# Substitutions in a minibinder against a Bacillus Bro-N domain-containing protein

The target is a Bro-N domain-containing protein from Bacillus, possibly just one domain of it.

Target sequence: MSNLTVVHQQEVLGQGFKVYGTMEEPLFLAQDVANWIEIKNASQMLNVVDEDEKALYTIYRVDGSSHKQWFLTEDGIYEVLMTSRKPIAKQWR

Starting binder sequence: MKKKKIKEEIKDLKRRIKKFEMVSEIFEELKENSSDEKEKKIFKKILALLESIKAYLEHTYLKVLKKIKKLQ

The two are predicted to dock like this:
């Protein structure tokens, strides 16, 4: 049972940006990435990502409850972006 | 032995930074070539995400660079 640590946080264009994991293996919350690039369906975004480029981690809330969230590696972000380089606003598979 | 590992970290970080710089160039070109304002807004957000990732990697690179300089 592990809990990811935020290793970097900043605000860009009025939006928060968090990096989880470690310096060598940074991880990005898939929902954050989807919000950033305006993909409405994060599950569909994750379908184009290989299993070794995403990971499921448990996130704990302030009240001690938990839920599982998908995270992307750097390679996962790269794959999502390269798949989305055409007009993103029209379609997302 | 420790210097060699740090040098490999530096090479790895440089490669990762260049990778995201290349992606940034692609999306910058897509943004400049777009005539749809909604599409341009989305490309701007993608570019901002890429800048955030590059900034983190560059900050990490500087930290690692300081480690090797301390070994002198």
């Amino acid at each position: 049972m592990s809990n990811l640590t935020v290793v970097h946080q900043q605000e860009v264009l009025g939006q928060g940006f968090k990096v989880y994991g470690t310096m060598e293996e940074p991880l990005f919350l898939a929902q954050d990435v989807a919000n950033w690039i305006e993909i409405k369906n994060a599950s569909q975004m994750l379908n184009v990502v290989d299993e070794d480029e995403k990971a499921l981690y448990t996130i704990y809330r302030v009240d001690g409850s938990s839920h599982k969230q998908w995270f992307l590696t750097e390679d996962g972000i790269y794959e999502v972006l390269m798949t989305s380089r055409k007009p993103i606003a029209k379609q997302w598979r | 032995m420790k210097k060699k590992k740090i040098k490999e970290e530096i090479k790895d970080l440089k490669r990762r930074i260049k990778k995201f710089e290349m992606v940034s160039e692609i999306f910058e070109e897509l943004k400049e070539n777009s005539s749809d304002e909604k599409e341009k807004k989305i490309f701007k957000k993608i570019l901002a995400l890429l800048e955030s990732i590059k900034a983190y990697l560059e900050h990490t690179y500087l930290k690692v660079l300081k480690k090797i300089k301390k070994l002198q």

The structures here are computed, and every statement about binding is a prediction drawn from them rather than a measurement.

## Step 1: Lys19Arg + Phe27Tyr

In the binder's first helix, Lys19 forms a salt bridge with target Asp75 and rests on Tyr78, while Phe27 lies against target Leu81 and Arg85. Predicted affinity increases, and this design becomes the current lead.

Arg19 keeps the lysine's partners and also bridges to target Glu74, as suits a broad guanidinium group. Tyr27 retains the ring packing and adds hydrogen bonds to the backbone of target Leu81 and Arg85. Either substitution, or both, may be responsible.

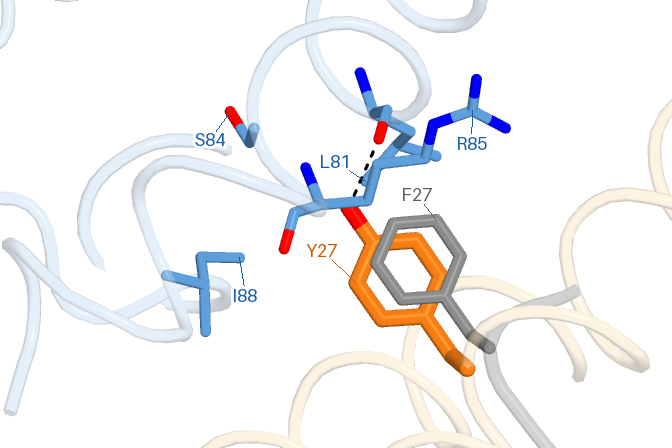
Phe27Tyr beside target Leu81, Ser84, Arg85 and Ile88, with the old side chain gray, the new one orange and target residues blue. In every panel, a dashed line is a polar contact in that particular model; the description keeps to bonds found in a majority of the models.

## Step 2: Phe20Tyr

Binder Phe20, in the first helix, sits against target Glu74 and Tyr78. With tyrosine here, predicted affinity is far lower, so phenylalanine stays. The new ring still meets Glu74 but loses Tyr78. The site may have no room or suitable partner for a hydroxyl.

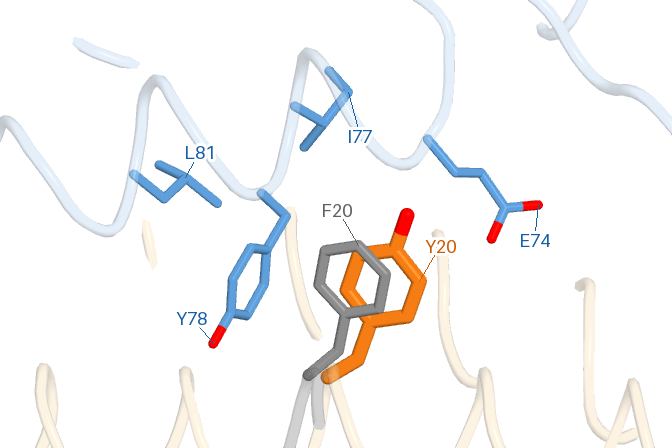
Phe20Tyr with target Glu74, Ile77, Tyr78 and Leu81.

## Step 3: Ile53Val + Leu57Glu

In the binder's second helix, Ile53 touches target Phe17 and Ile77, and Leu57 touches target Glu74. Predicted affinity decreases, and the pair is dropped.

Val53 exchanges its partners for target Phe28 and Glu74. Glu57 brings a negative charge close to that same glutamate, which loses its salt bridge to binder Arg19. Both charge repulsion and reduced hydrophobic bulk could contribute.

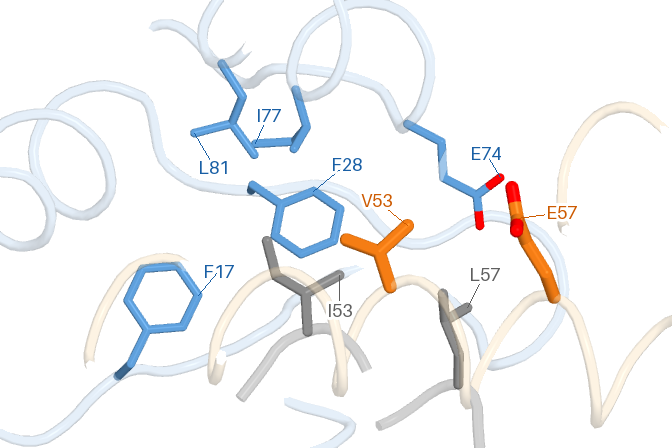
Ile53Val + Leu57Glu with target Phe17, Phe28, Glu74, Ile77 and Leu81.

## Step 4: Arg16Phe + Lys67Gly

Arg16, in the binder's first helix, forms a salt bridge with target Glu74. Lys67, late in the second, has no consistent partner. Predicted affinity decreases sharply, and the current lead stands.

The binder can no longer be placed reliably. Phenylalanine cannot supply the salt bridge, and glycine tends to destabilize helices, so either could be the cause.

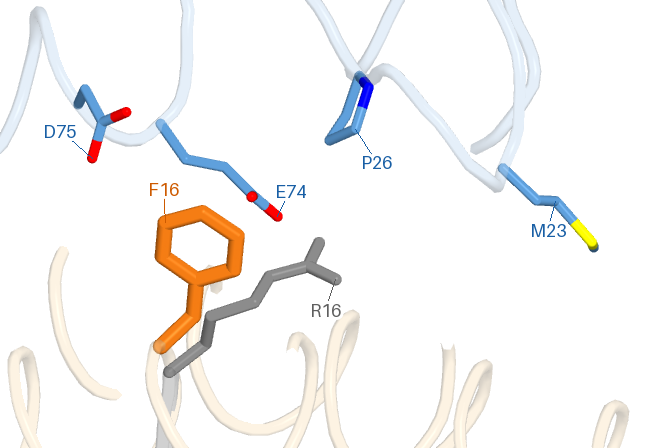
Arg16Phe with target Met23, Pro26, Glu74 and Asp75.

## Step 5: Leu49Asp

Leu49, in the binder's second helix, nestles against target Phe17 and Trp36. Aspartate gives a much lower predicted affinity and is discarded. No dependable binding arrangement emerges, probably because burying a carboxylate against aromatic rings strips away its water without compensation.

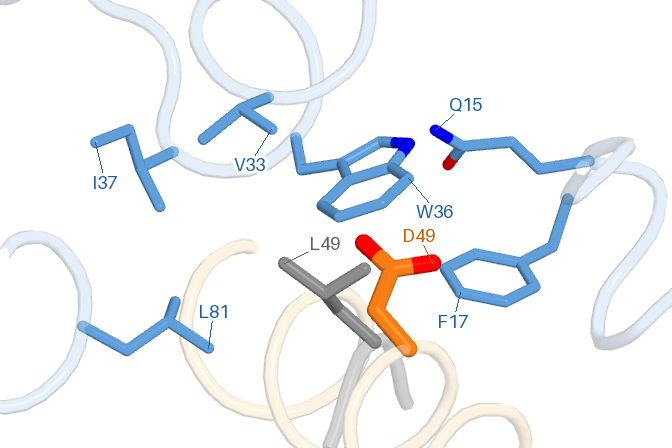
Leu49Asp with target Gln15, Phe17, Val33, Trp36, Ile37 and Leu81.

## Step 6: Lys45Asn + Leu57Tyr

Lys45, in the binder's second helix, lies along target Trp36, hydrogen-bonds to the Asn35 backbone and forms a salt bridge with Glu38. Binder Leu57 touches target Glu74. Predicted affinity is lower, and neither substitution is kept.

Asn45 retains Trp36 but offers Glu38 only a hydrogen bond, although binder Lys41 takes up a salt bridge there. Tyr57 hydrogen-bonds to target Glu74 and reaches Pro26. The shorter side chain at 45 or the bulkier one at 57 may outweigh these gains.

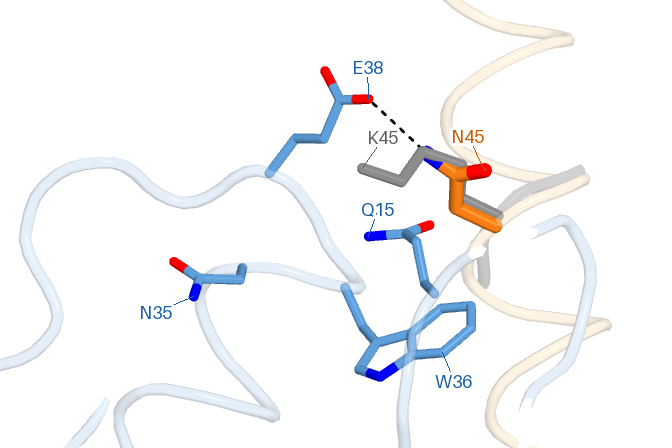
Lys45Asn with target Gln15, Asn35, Trp36 and Glu38.

## Step 7: Arg16His + Leu57Tyr

Binder Arg16 and Leu57 both contact target Glu74, the arginine through a salt bridge. Predicted affinity decreases steeply, leaving the current lead in place.

His16, likely neutral, makes only a hydrogen bond in place of the bridge, and Tyr57 touches target Pro26 instead of Glu74. The loss exceeds that of step 6, which also had Tyr57. This points toward position 16 without isolating it.

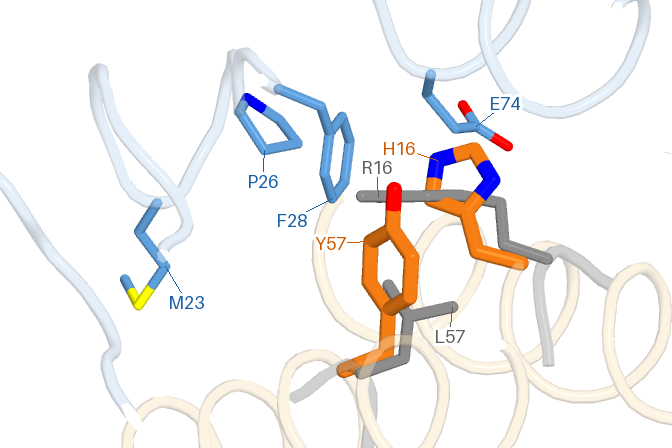
Arg16His + Leu57Tyr with target Met23, Pro26, Phe28 and Glu74.

## Step 8: Ala48Tyr

Ala48, in the binder's second helix, touches target Leu13 and Trp36. Predicted affinity is about the same, and alanine remains. Tyrosine keeps both neighbors and also reaches target Val12, so a ring seems to fit here without adding much.

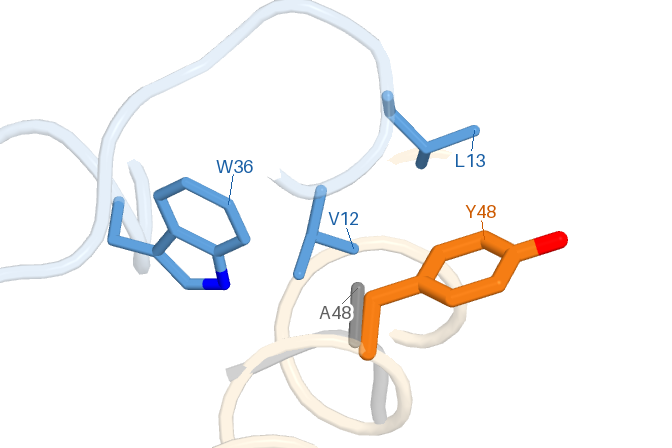
Ala48Tyr with target Val12, Leu13 and Trp36.

## Step 9: Tyr56Phe

Tyr56, in the binder's second helix, rests on target His8, Val19 and Pro26. Removing its hydroxyl increases predicted affinity, and Phe56 joins the current lead. The ring keeps those neighbors and gains target Met23. This largely nonpolar patch probably prefers a side chain with no polar group to desolvate.

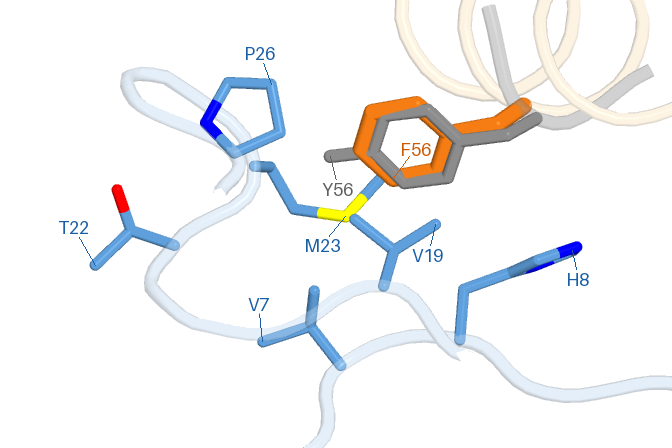
Tyr56Phe with target Val7, His8, Val19, Thr22, Met23 and Pro26.

## Step 10: Tyr27Glu + Lys63Tyr

Binder Tyr27 lies against target Leu81 and Arg85 and hydrogen-bonds to their backbone. Lys63, in the second helix, only grazes target Met23. The resulting design has lower predicted affinity and is set aside.

Tyr63 settles against Met23, but Glu27 finds no lasting partner, and binder Val23 and Ile26 lose target Met82. The tyrosine at 27 may help seat the first helix, though its effect is not isolated.

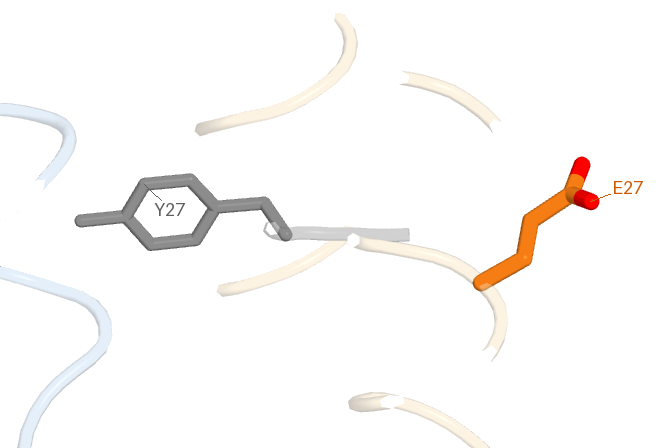
Tyr27Glu, with the old binder overlaid on the new pose and no target residue near enough to draw.

## Step 11: Lys41His

Lys41, in the binder's second helix, has no regular contact with the target. Predicted affinity is essentially unchanged, so lysine stays. Histidine merely brushes target Glu38, suggesting a peripheral position.

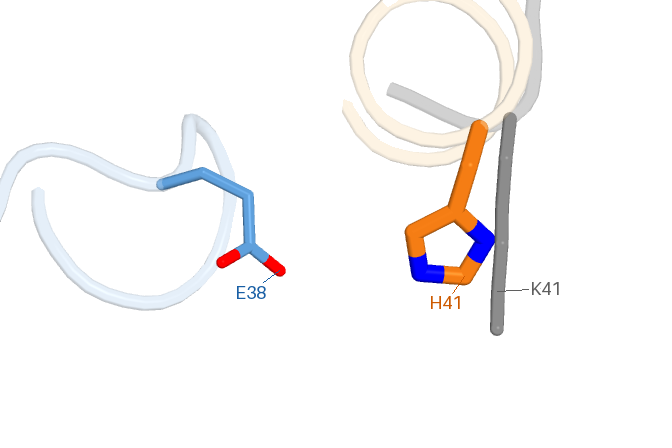
Lys41His with target Glu38.

## Step 12: Arg16Glu

Binder Arg16 lies against target Glu74 and pairs with its charge. Reversing the binder's charge here greatly decreases predicted affinity, and arginine is retained.

Glu16 sits close to target Glu74 and Asp75, and binder Leu57 loses contact with Glu74. Attraction has probably turned to repulsion. Together with steps 4 and 7, this suggests that position 16 needs a positive charge.

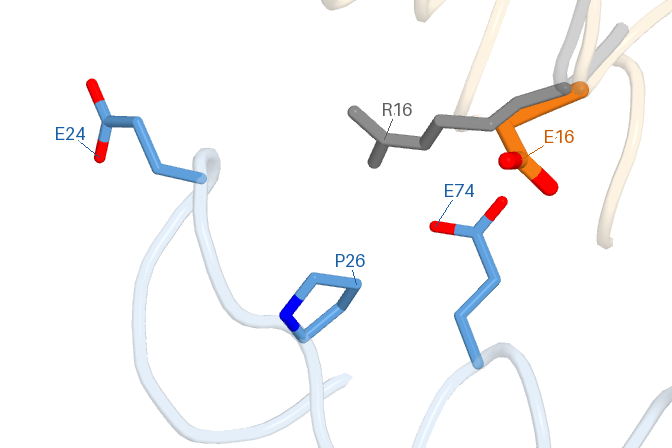
Arg16Glu with target Glu24, Pro26 and Glu74.

## Step 13: Phe56Ile

Binder Phe56 touches target His8, Val19, Met23 and Pro26. Predicted affinity is higher with isoleucine, which is carried into the current lead.

Ile56 has the same neighbors, so its contacts alone do not explain the gain. Elsewhere, binder Lys41, Ile42 and Lys45 newly meet target Leu13, Ile37 and Val12, respectively, while some nearby contacts disappear. A smaller nonpolar side chain may let the second helix settle differently.

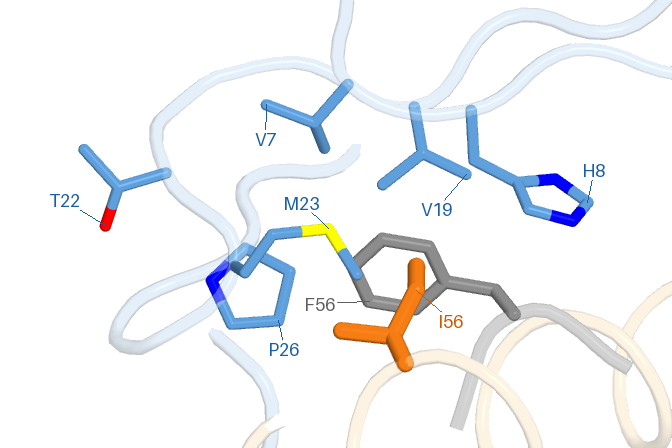
Phe56Ile with target Val7, His8, Val19, Thr22, Met23 and Pro26.

## Step 14: Phe20Met

Binder Phe20 now contacts target Glu74, Ile77 and Tyr78. Methionine leaves predicted affinity about level and is not adopted. It loses Ile77 but, unlike the tyrosine of step 2, keeps Tyr78. Nonpolar bulk seems to matter more here than an aromatic ring.

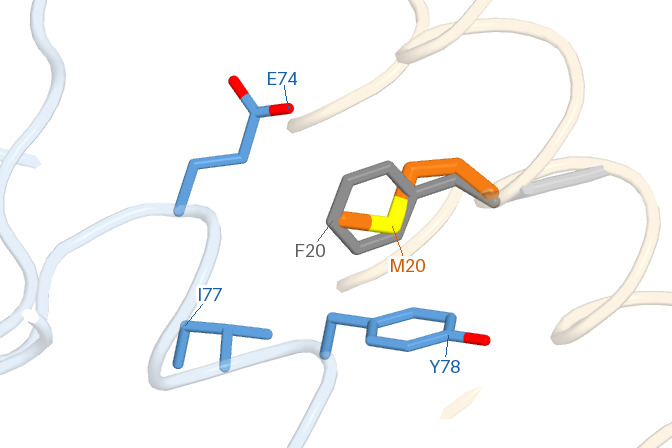
Phe20Met with target Glu74, Ile77 and Tyr78.

## Step 15: Thr60Val

Thr60, in the binder's second helix, hydrogen-bonds to the backbone of target Met23. Predicted affinity hardly moves, and threonine stays. The similarly shaped valine leans on target Met23 and Glu24, perhaps making up in packing for the lost bond.

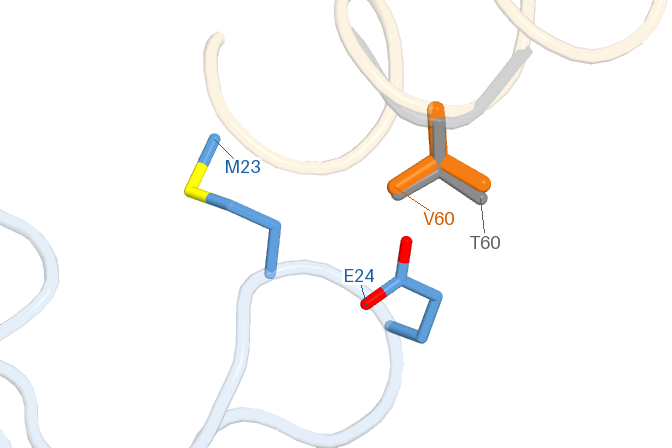
Thr60Val with target Met23 and Glu24.

## Step 16: Leu50Arg

Leu50, in the binder's second helix, meets target Leu81. Predicted affinity is far lower with arginine, and the current lead is unchanged. The position of the binder becomes uncertain. A long, charged side chain likely disrupts this hydrophobic contact, the packing between the binder's helices, or both.

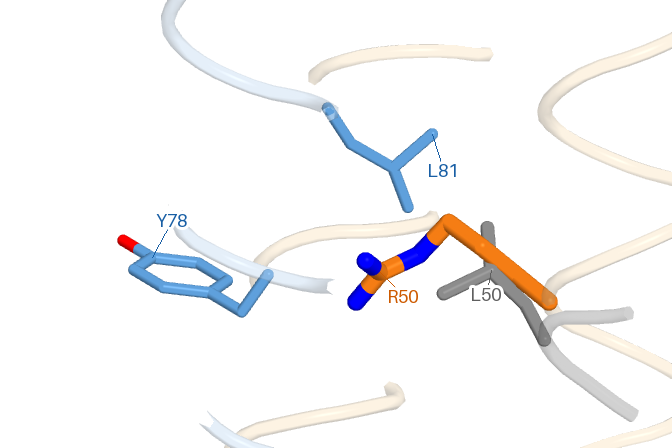
Leu50Arg with target Tyr78 and Leu81.

## Step 17: Arg19Met + Glu39Gln

Binder Arg19 forms salt bridges with target Glu74 and Asp75 and rests on Tyr78. Glu39, in the second helix, skims target Ile88, Ala89, Trp92 and Arg93. Predicted affinity holds roughly steady, and the pair is not kept.

Met19 preserves only the Tyr78 contact, while Gln39 hydrogen-bonds to the backbone of target Ile88. Either the salt bridges at 19 contribute little, or the substitution at 39 offsets their loss.

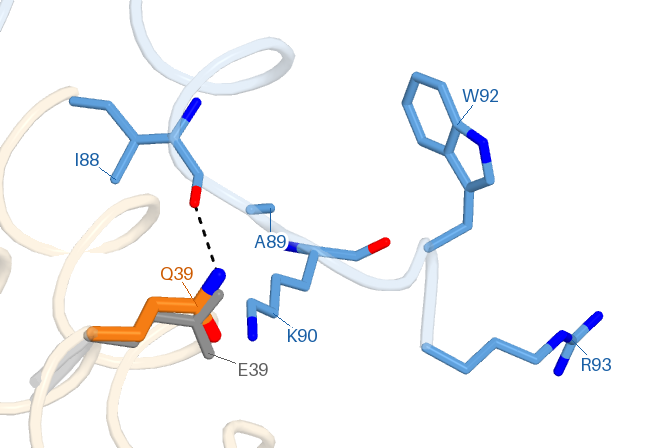
Glu39Gln with target Ile88, Ala89, Lys90, Trp92 and Arg93.

## Step 18: Lys38Phe + Ala48Arg

Binder Lys38 makes only glancing contact with target Glu38, and the backbone of binder Ala48 hydrogen-bonds to target Gln10. Predicted affinity decreases, so both original residues remain.

Binder Phe38 lies against target Glu38, and Arg48 keeps the backbone bond while reaching target Val12. However, binder Lys45 loses Val12 and Leu49 loses target Phe28. Crowding by arginine or the loss of a positive charge near the glutamate could be responsible.

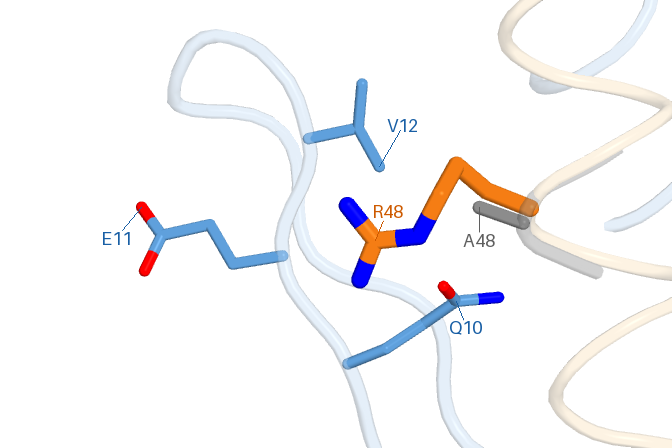
Ala48Arg with target Gln10, Glu11 and Val12.

## The final design

The best design is the one from step 13, which differs from the start by Lys19Arg + Phe27Tyr + Tyr56Ile. Its predicted affinity is far higher than the starting binder's, and its interface is modelled with confidence.

Final binder sequence: MKKKKIKEEIKDLKRRIKRFEMVSEIYEELKENSSDEKEKKIFKKILALLESIKAILEHTYLKVLKKIKKLQ

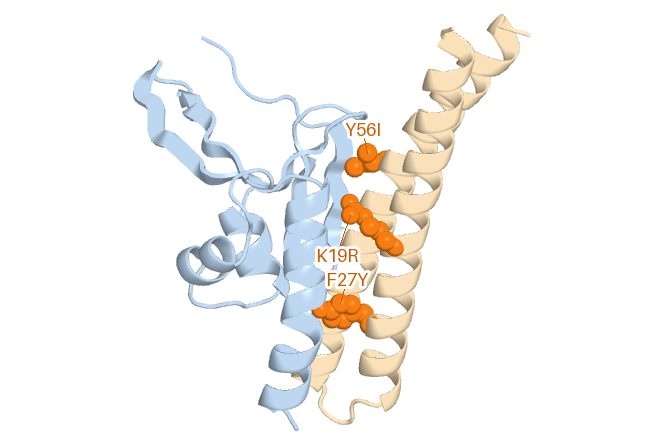
The final complex, with the target pale blue, the binder pale orange and side chains that differ from the start as orange spheres.

## What this target wants from a binder

Along the binder's first helix, the predictions favor arginine at 16, facing the target's acidic Glu74, and phenylalanine or methionine at 20, against target Tyr78. Tyrosine at 27 suits target Leu81 and Arg85, though it was only changed alongside other positions. The charge on binder Arg19 appears less essential than that on Arg16.

Along the second helix, they favor leucine at 49, against target Phe17, Phe28 and Trp36, and at 50, against target Leu81. At 56, facing target His8, Val19, Met23 and Pro26, isoleucine is preferred to phenylalanine, and phenylalanine to tyrosine. Paired substitutions give weaker support for keeping binder Lys45, Ile53 and Leu57. Binder positions 41, 48 and 60 tolerate histidine, tyrosine and valine, respectively, without predicted gain.

The predictions argue against charged side chains at binder positions 49 and 50, a tyrosine hydroxyl at 20 or 56, and acidic residues near target Glu74 and Asp75.